# Editing a nanobody against a bacterial universal stress protein

The site on this bacterial universal stress protein posed a mixed chemical problem. Acidic side chains lay beside small nonpolar patches and exposed backbone, so a binder had to accommodate charge, shape and hydrogen bonding together. All structures and outcomes here were computed, and none was tested by experiment.

Target sequence: MFKRILVATDGSKNAENAVDHAAEIARMADAEEVVILHVCTACTADLDPDEQNLETANRIVGESGKSLTESGLSVRTLVETGYPPESVGNAIIDISRDNDIDLIVLGSRGLTEFKGMMLGSVSSKVVHAADCPVMVVKEQG

Starting nanobody (VHH), 115 residues: QVQLQESGGGLVQAGGSLRLSCAASGSISRINNMTWYRQAPGKQREWVATMYSGGYLRYASSVEGRFTLSRDNAKNTVYLQMNSLKPEDTAVYYCNLSSYGARYWGQGTQVTVSS

Numbering is sequential along each chain and follows no antibody scheme. In the starting model, the binder's CDR1 reached the target's E80, T81 and D98, CDR2 lay against the loops bearing D46 and Y83, and CDR3 met the L78–E80 strand and the C43–E51 loop. Each variant was made from the current lead, initially this design, and compared with it.

## 1. Y56->R

The binder's Y56, in CDR2, rested against Y83 and P84 in a target loop. Y56->R made predicted binding much weaker, and no reliable complex emerged. Arginine probably could not replace an aromatic face lying against tyrosine and proline rings. The edit was dropped.

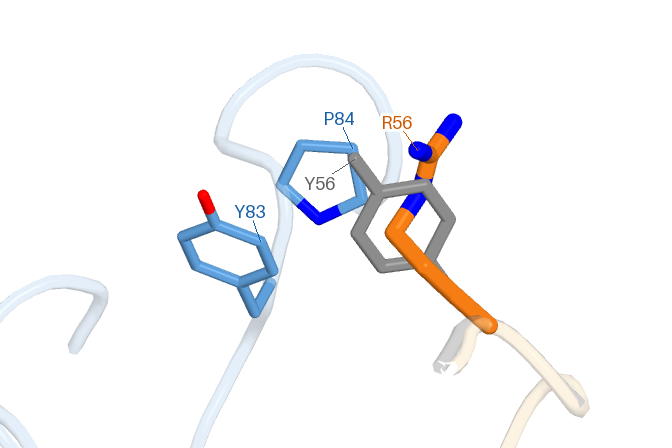
Y56->R overlaid on the earlier complex near target Y83 and P84, with the old side chain gray, the new one orange and target residues blue. The close-ups each come from a single predicted structure, whose polar contacts are dashed; the text follows the consensus of the predictions, so the two can differ.

## 2. R58->G

The binder's R58, in CDR2, formed a salt bridge with target D46 and touched Y83. With R58->G, the predicted outcome was essentially no change. However, the binder docked differently, with G58 only grazing target K66, so the result did not show that the salt bridge was dispensable in the original arrangement. The current lead kept R58.

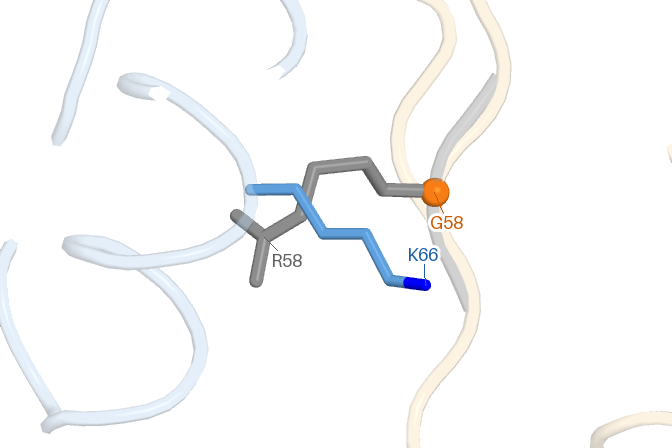
R58->G near target K66, with the old binder overlaid on the variant's pose.

## 3. Y56->E

This edit put an acid in place of the binder ring that contacted target Y83 and P84. As a result of Y56->E, predicted affinity fell sharply. The variant had no dependable placement and was discarded. Since both charges had fared alike, loss of the ring seemed a likelier cause than the sign of the charge.

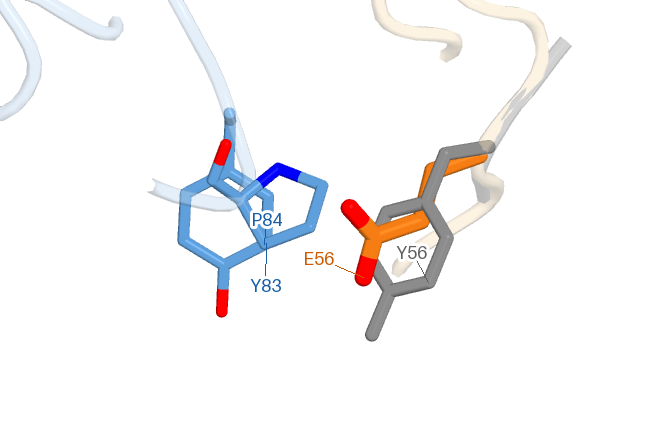
Y56->E overlaid on the earlier complex beside target Y83 and P84.

## 4. Y56->T

Threonine offered a small, neutral replacement for the binder tyrosine next to target Y83 and P84. The predicted binding outlook for Y56->T was strongly negative, again without a credible complex. A hydroxyl and a methyl group were apparently no substitute for the broad ring, and Y56 stayed.

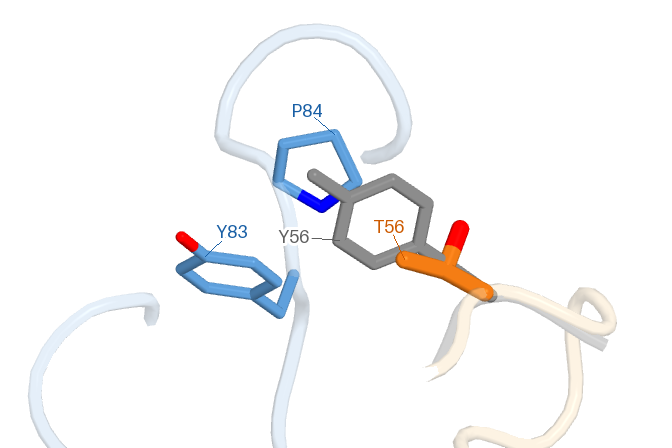
Y56->T overlaid on the earlier complex beside target Y83 and P84.

## 5. T35->L/Y52->M/Y100->F

In the binder, T35 (CDR1) touched target A45. Y52 (CDR2) lay against target T44 and Y83 and hydrogen-bonded to D46, while Y100 (CDR3) contacted target L78 and I95. In the T35->L/Y52->M/Y100->F variant, the modelled interaction was greatly strengthened, and it became the current lead.

L35 spanned target T44, A45 and D46. M52 retained the T44 and Y83 contacts, and the binder's T50 took over hydrogen bonding to D46. F100 stayed against L78, left I95, and made backbone hydrogen bonds to V79 and E80. The binder's R30 gained contact with target D94 but lost its salt bridge to E80. Fuller nonpolar coverage of the loop and closer pairing with the strand plausibly helped, although no single edit could be credited.

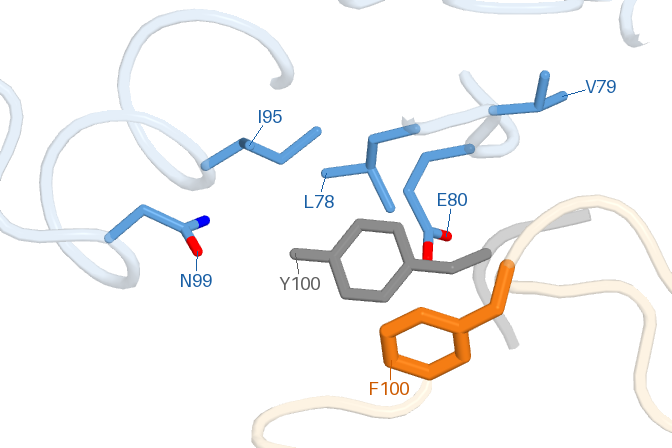
The Y100->F edit with target L78, V79, E80 and I95.

## 6. Y56->D/S98->E/G101->N

The binder's Y56 still contacted target Y83 and P84. In CDR3, S98 touched target T44 and hydrogen-bonded to the C43 backbone, and G101 used its own backbone to bond with target N58 and V79. Y56->D/S98->E/G101->N made computed binding far weaker and left the docking unresolved. Added acids near an acidic surface, ring loss and crowding at the glycine were all possible causes. None of the edits was kept.

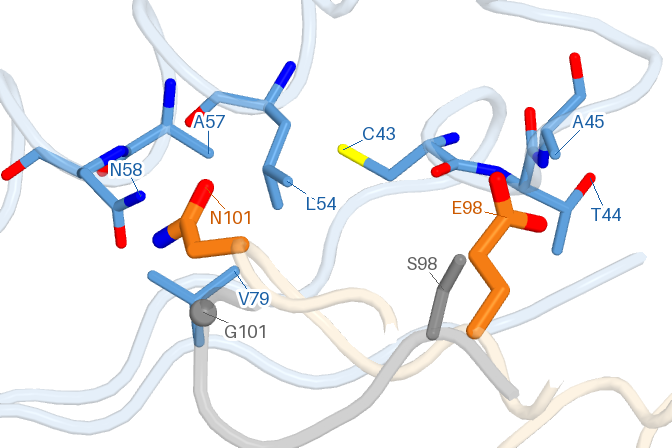
S98->E and G101->N overlaid on the earlier complex near target C43, T44, N58 and V79.

## 7. L35->P/Y56->W/S99->D

The binder's L35 covered target T44–D46, Y56 met Y83 and P84, and S99 (CDR3) hydrogen-bonded to target E80. For L35->P/Y56->W/S99->D, the predicted outcome was a steep decline, with no trustworthy pose, and the variant was dropped. Proline may have distorted the binder's backbone, and aspartate may have repelled E80. These companions prevented a separate verdict on tryptophan.

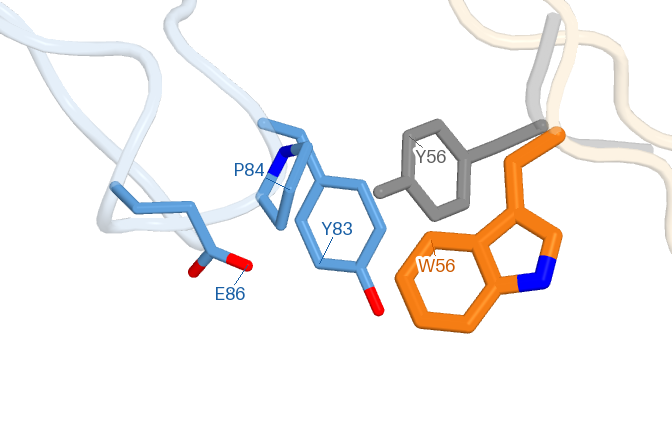
Y56->W overlaid on the earlier complex near target Y83, P84 and E86.

## 8. R103->V

The binder's R103, in CDR3, formed a salt bridge with target D48, hydrogen-bonded to the C43 and D48 backbones, and lay against A45 and E51. As a result of R103->V, predicted affinity decreased. The binder moved, leaving V103 against target T81. Valine lacked the reach, charge and hydrogen-bond donors that presumably suited this acidic loop, and R103 was retained.

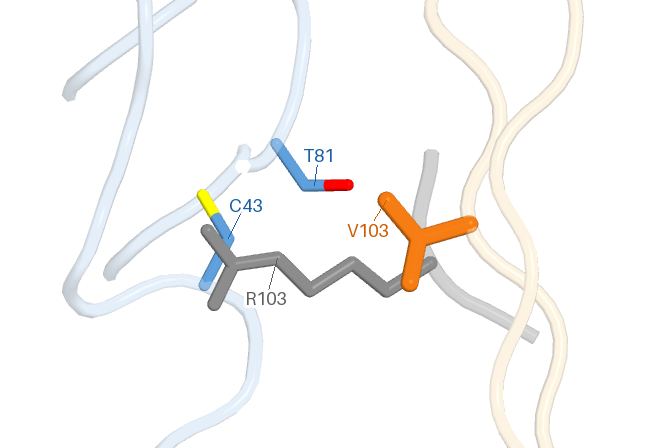
R103->V near target C43 and T81, with the old binder overlaid on the variant's pose.

## 9. R30->Y/Y56->K/F100->L

The binder's R30, in CDR1, formed salt bridges with D94 and D98 on a target helix. Y56 adjoined target Y83 and P84, and F100 lay along the L78–E80 strand. The modelled binding outlook for R30->Y/Y56->K/F100->L was strongly negative, and no convincing complex was found. The variant removed the charge facing the helix and both contacting rings, so the cause could not be narrowed down. It was set aside.

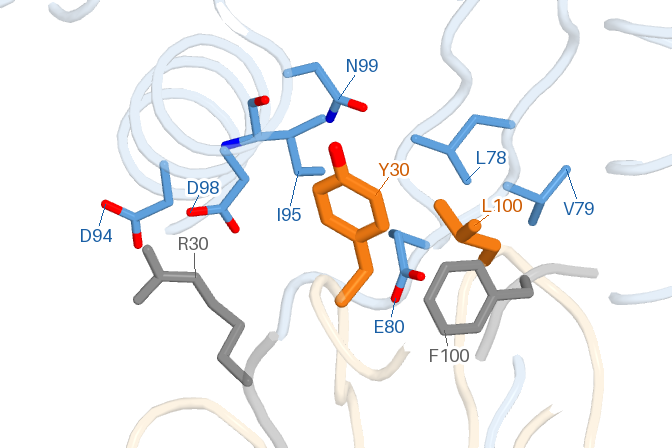
R30->Y and F100->L overlaid on the earlier complex near target L78, E80, D94 and D98.

## 10. L35->R/S99->R/F100->Y

The binder's L35 lay over target T44–D46, S99 bonded to E80, and F100 touched L78 while bonding to V79 and E80. In the L35->R/S99->R/F100->Y variant, the predicted interaction was greatly weakened and its geometry was uncertain. Tyrosine had occupied position 100 in the starting complex, which made the arginines likelier suspects: despite the nearby acids, they may have been too long to fit. The current lead was unchanged.

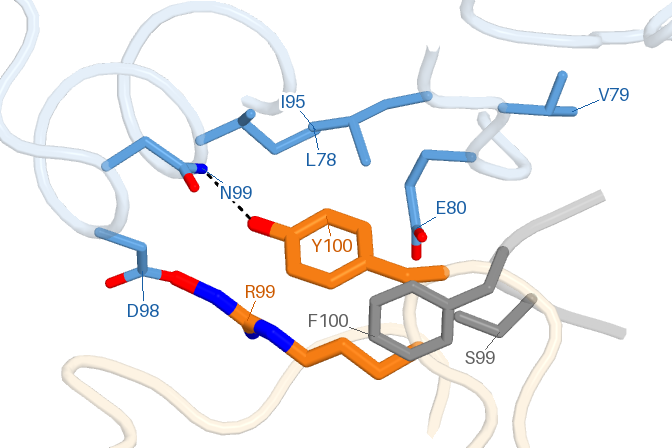
F100->Y and S99->R with target L78, V79, E80 and D98.

## 11. Y56->D

Aspartate, previously part of a combination, alone replaced the binder tyrosine beside target Y83 and P84. Y56->D made predicted binding much weaker. The binder was displaced, and D56 merely brushed target N90. This edit was therefore enough for a large loss by itself, consistent with the ring helping to seat this lead. It was not adopted.

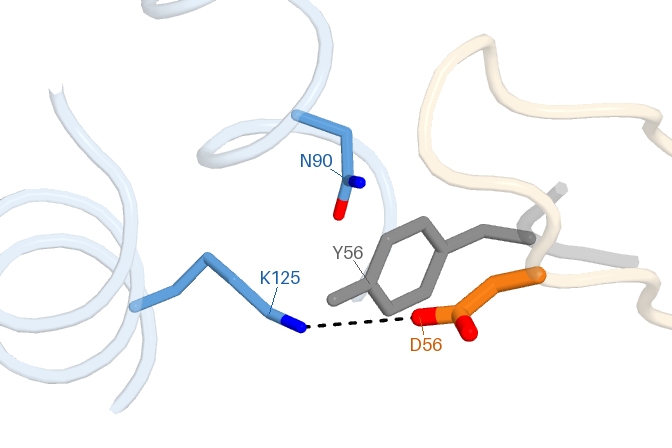
Y56->D near target N90 and K125, with the old binder overlaid on the variant's pose.

## 12. S98->T

The binder's S98 hydrogen-bonded to the target's C43 backbone and touched T44. With S98->T, the predicted outcome was an improvement, and the variant became the current lead.

T98 gave up the hydrogen bond but nestled against target C43, L54 and T81, suggesting that its extra methyl group filled a small space. Contacts also changed around target Y83. The binder's N32 now touched and hydrogen-bonded to it, whereas M52 and Y56 lost contact with it. Y56 thus ceased to be a clear interface residue, and the contacts alone did not fully explain its earlier sensitivity.

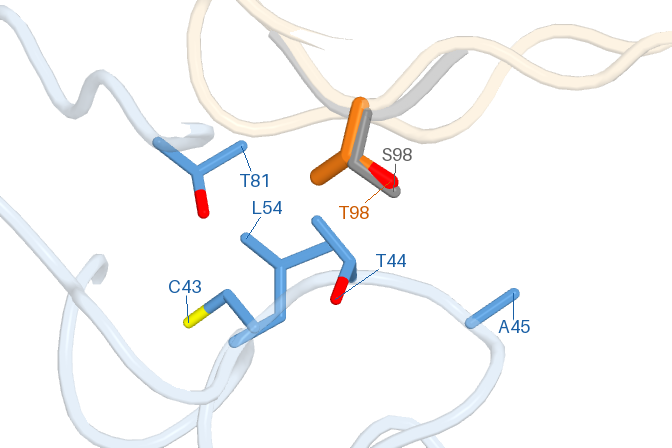
S98->T with target C43, T44, L54 and T81.

## 13. M52->Q

The binder's M52 now rested against target T44 and G82. As a result of M52->Q, computed affinity dropped steeply. In a displaced pose, Q52 hydrogen-bonded to the target's S87 backbone and touched N90. Glutamine is about as long as methionine, so its polar amide was the likely mismatch at a spot where methionine and tyrosine had both offered nonpolar surface. M52 was kept.

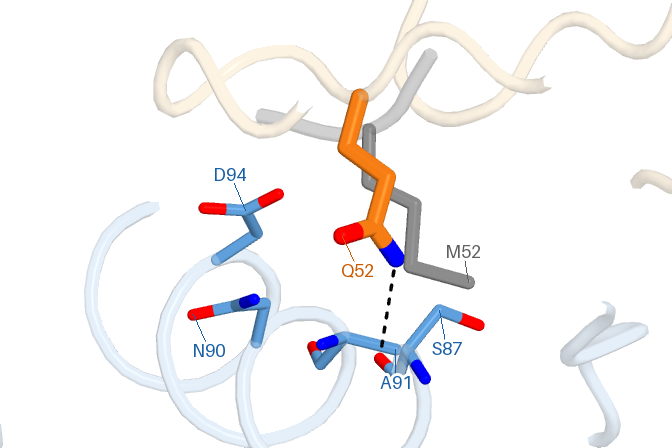
M52->Q near target S87 and N90, with the old binder overlaid on the variant's pose.

## 14. L35->F

The binder's L35 contacted target T44, A45 and D46. The predicted binding outlook for L35->F was strongly negative. F35 reached only T44, and as the binder moved, its N32 lost hold of target Y83. The rigid ring was probably too bulky for the space that leucine filled, and the edit was rejected.

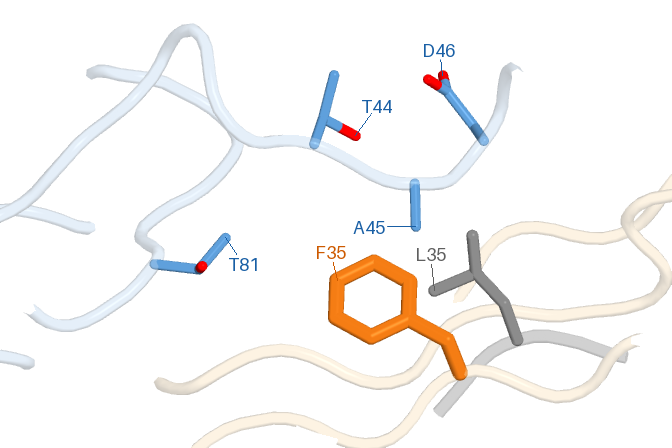
L35->F with target T44, A45, D46 and T81.

## 15. R30->Y

The binder's R30 lay against target D94 and formed a salt bridge with D98. In the R30->Y variant, the modelled interaction was greatly weakened. The binder took up another orientation, with Y30 touching target R76 and hydrogen-bonding to T77. These new contacts apparently did not compensate for losing a positive charge at the acidic helix. R30 remained.

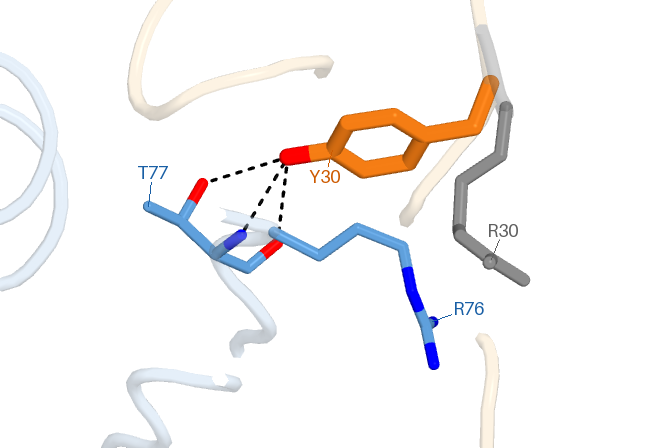
R30->Y near target R76 and T77, with the old binder overlaid on the variant's pose.

## 16. S53->G/F100->L/G101->V

The binder's S53, in CDR2, paired its backbone with target G82 and touched Y83. F100 contacted target L78–E80, and G101 bonded to N58 and V79. S53->G/F100->L/G101->V made predicted binding far weaker, with no well-defined complex, and was discarded. All the edited residues had made backbone hydrogen bonds, which added flexibility at position 53 or a branched side chain at 101 could have disturbed. Their separate effects, and that of leucine, were unknown.

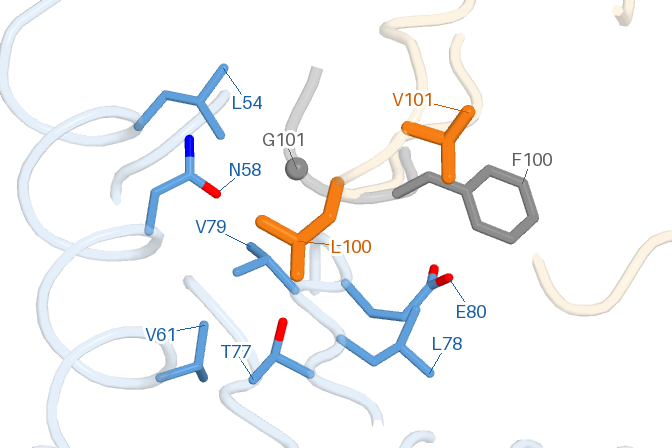
F100->L and G101->V with target N58, L78, V79 and E80.

## 17. F100->E

The binder's F100 leaned on target L78, with its backbone bonded to V79 and E80. For F100->E, the predicted outcome was a large decline. The binder slid, and E100 kept only marginal contact with V79. A carboxylate was probably ill suited to a position beside nonpolar L78 and acidic E80. The edit was not carried forward.

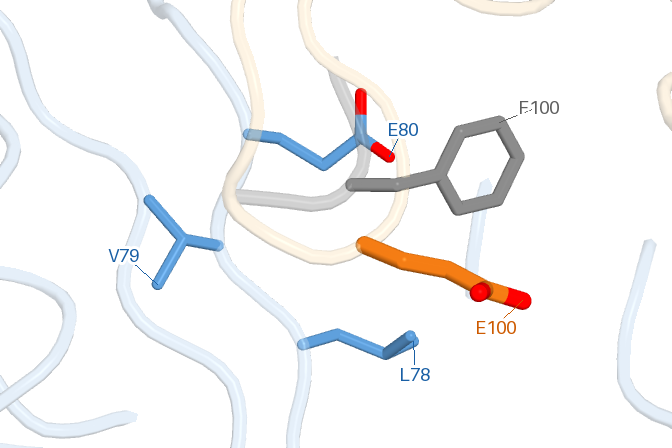
F100->E with target L78, V79 and E80.

## The final design and what the predictions favor

The best design was variant 12, which carried T35->L/Y52->M/S98->T/Y100->F. Its interface was modelled with confidence, and its predicted binding was far better than that of the starting nanobody.

Final sequence: QVQLQESGGGLVQAGGSLRLSCAASGSISRINNMLWYRQAPGKQREWVATMMSGGYLRYASSVEGRFTLSRDNAKNTVYLQMNSLKPEDTAVYYCNLTSFGARYWGQGTQVTVSS

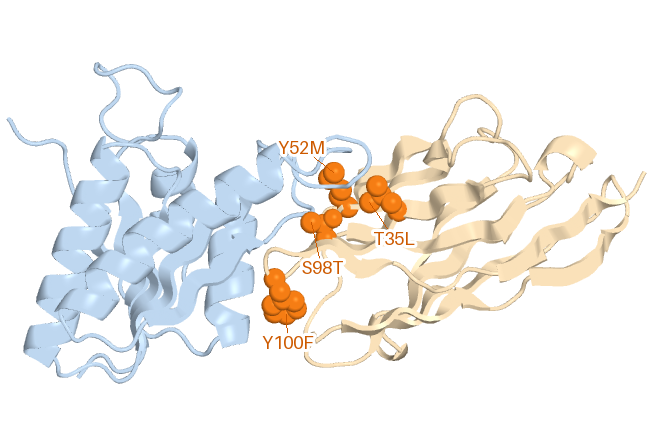
The final complex, with the target pale blue, the binder pale orange and side chains that differ from the start shown as orange spheres.

The predictions favored long, positively charged side chains at the acidic parts of the site, with binder R30 facing target D94 and D98 and binder R103 facing D48 and E51. Binder R58 also paired with target D46, although its importance was unresolved.

Between these charges, the models favored closely fitted, largely nonpolar side chains in the binder: leucine at 35 over target T44–D46, methionine at 52 against T44 and G82, and threonine at 98 against C43, L54 and T81. Along the target's L78–E80 strand, the favored arrangement was an aromatic ring at 100, flanked by S99 and G101, with backbone hydrogen bonds intact. Support for those flanking residues came only from contacts and combined edits. Tyrosine remained the cautious choice at 56, although its replacements were all tried before S98->T altered its contacts.

The changes to avoid, according to these predictions, were loss of the positive charge at binder position 30 or 103, a bulky ring at 35, a polar amide at 52, a charged or small residue at 56, and an acid at 100.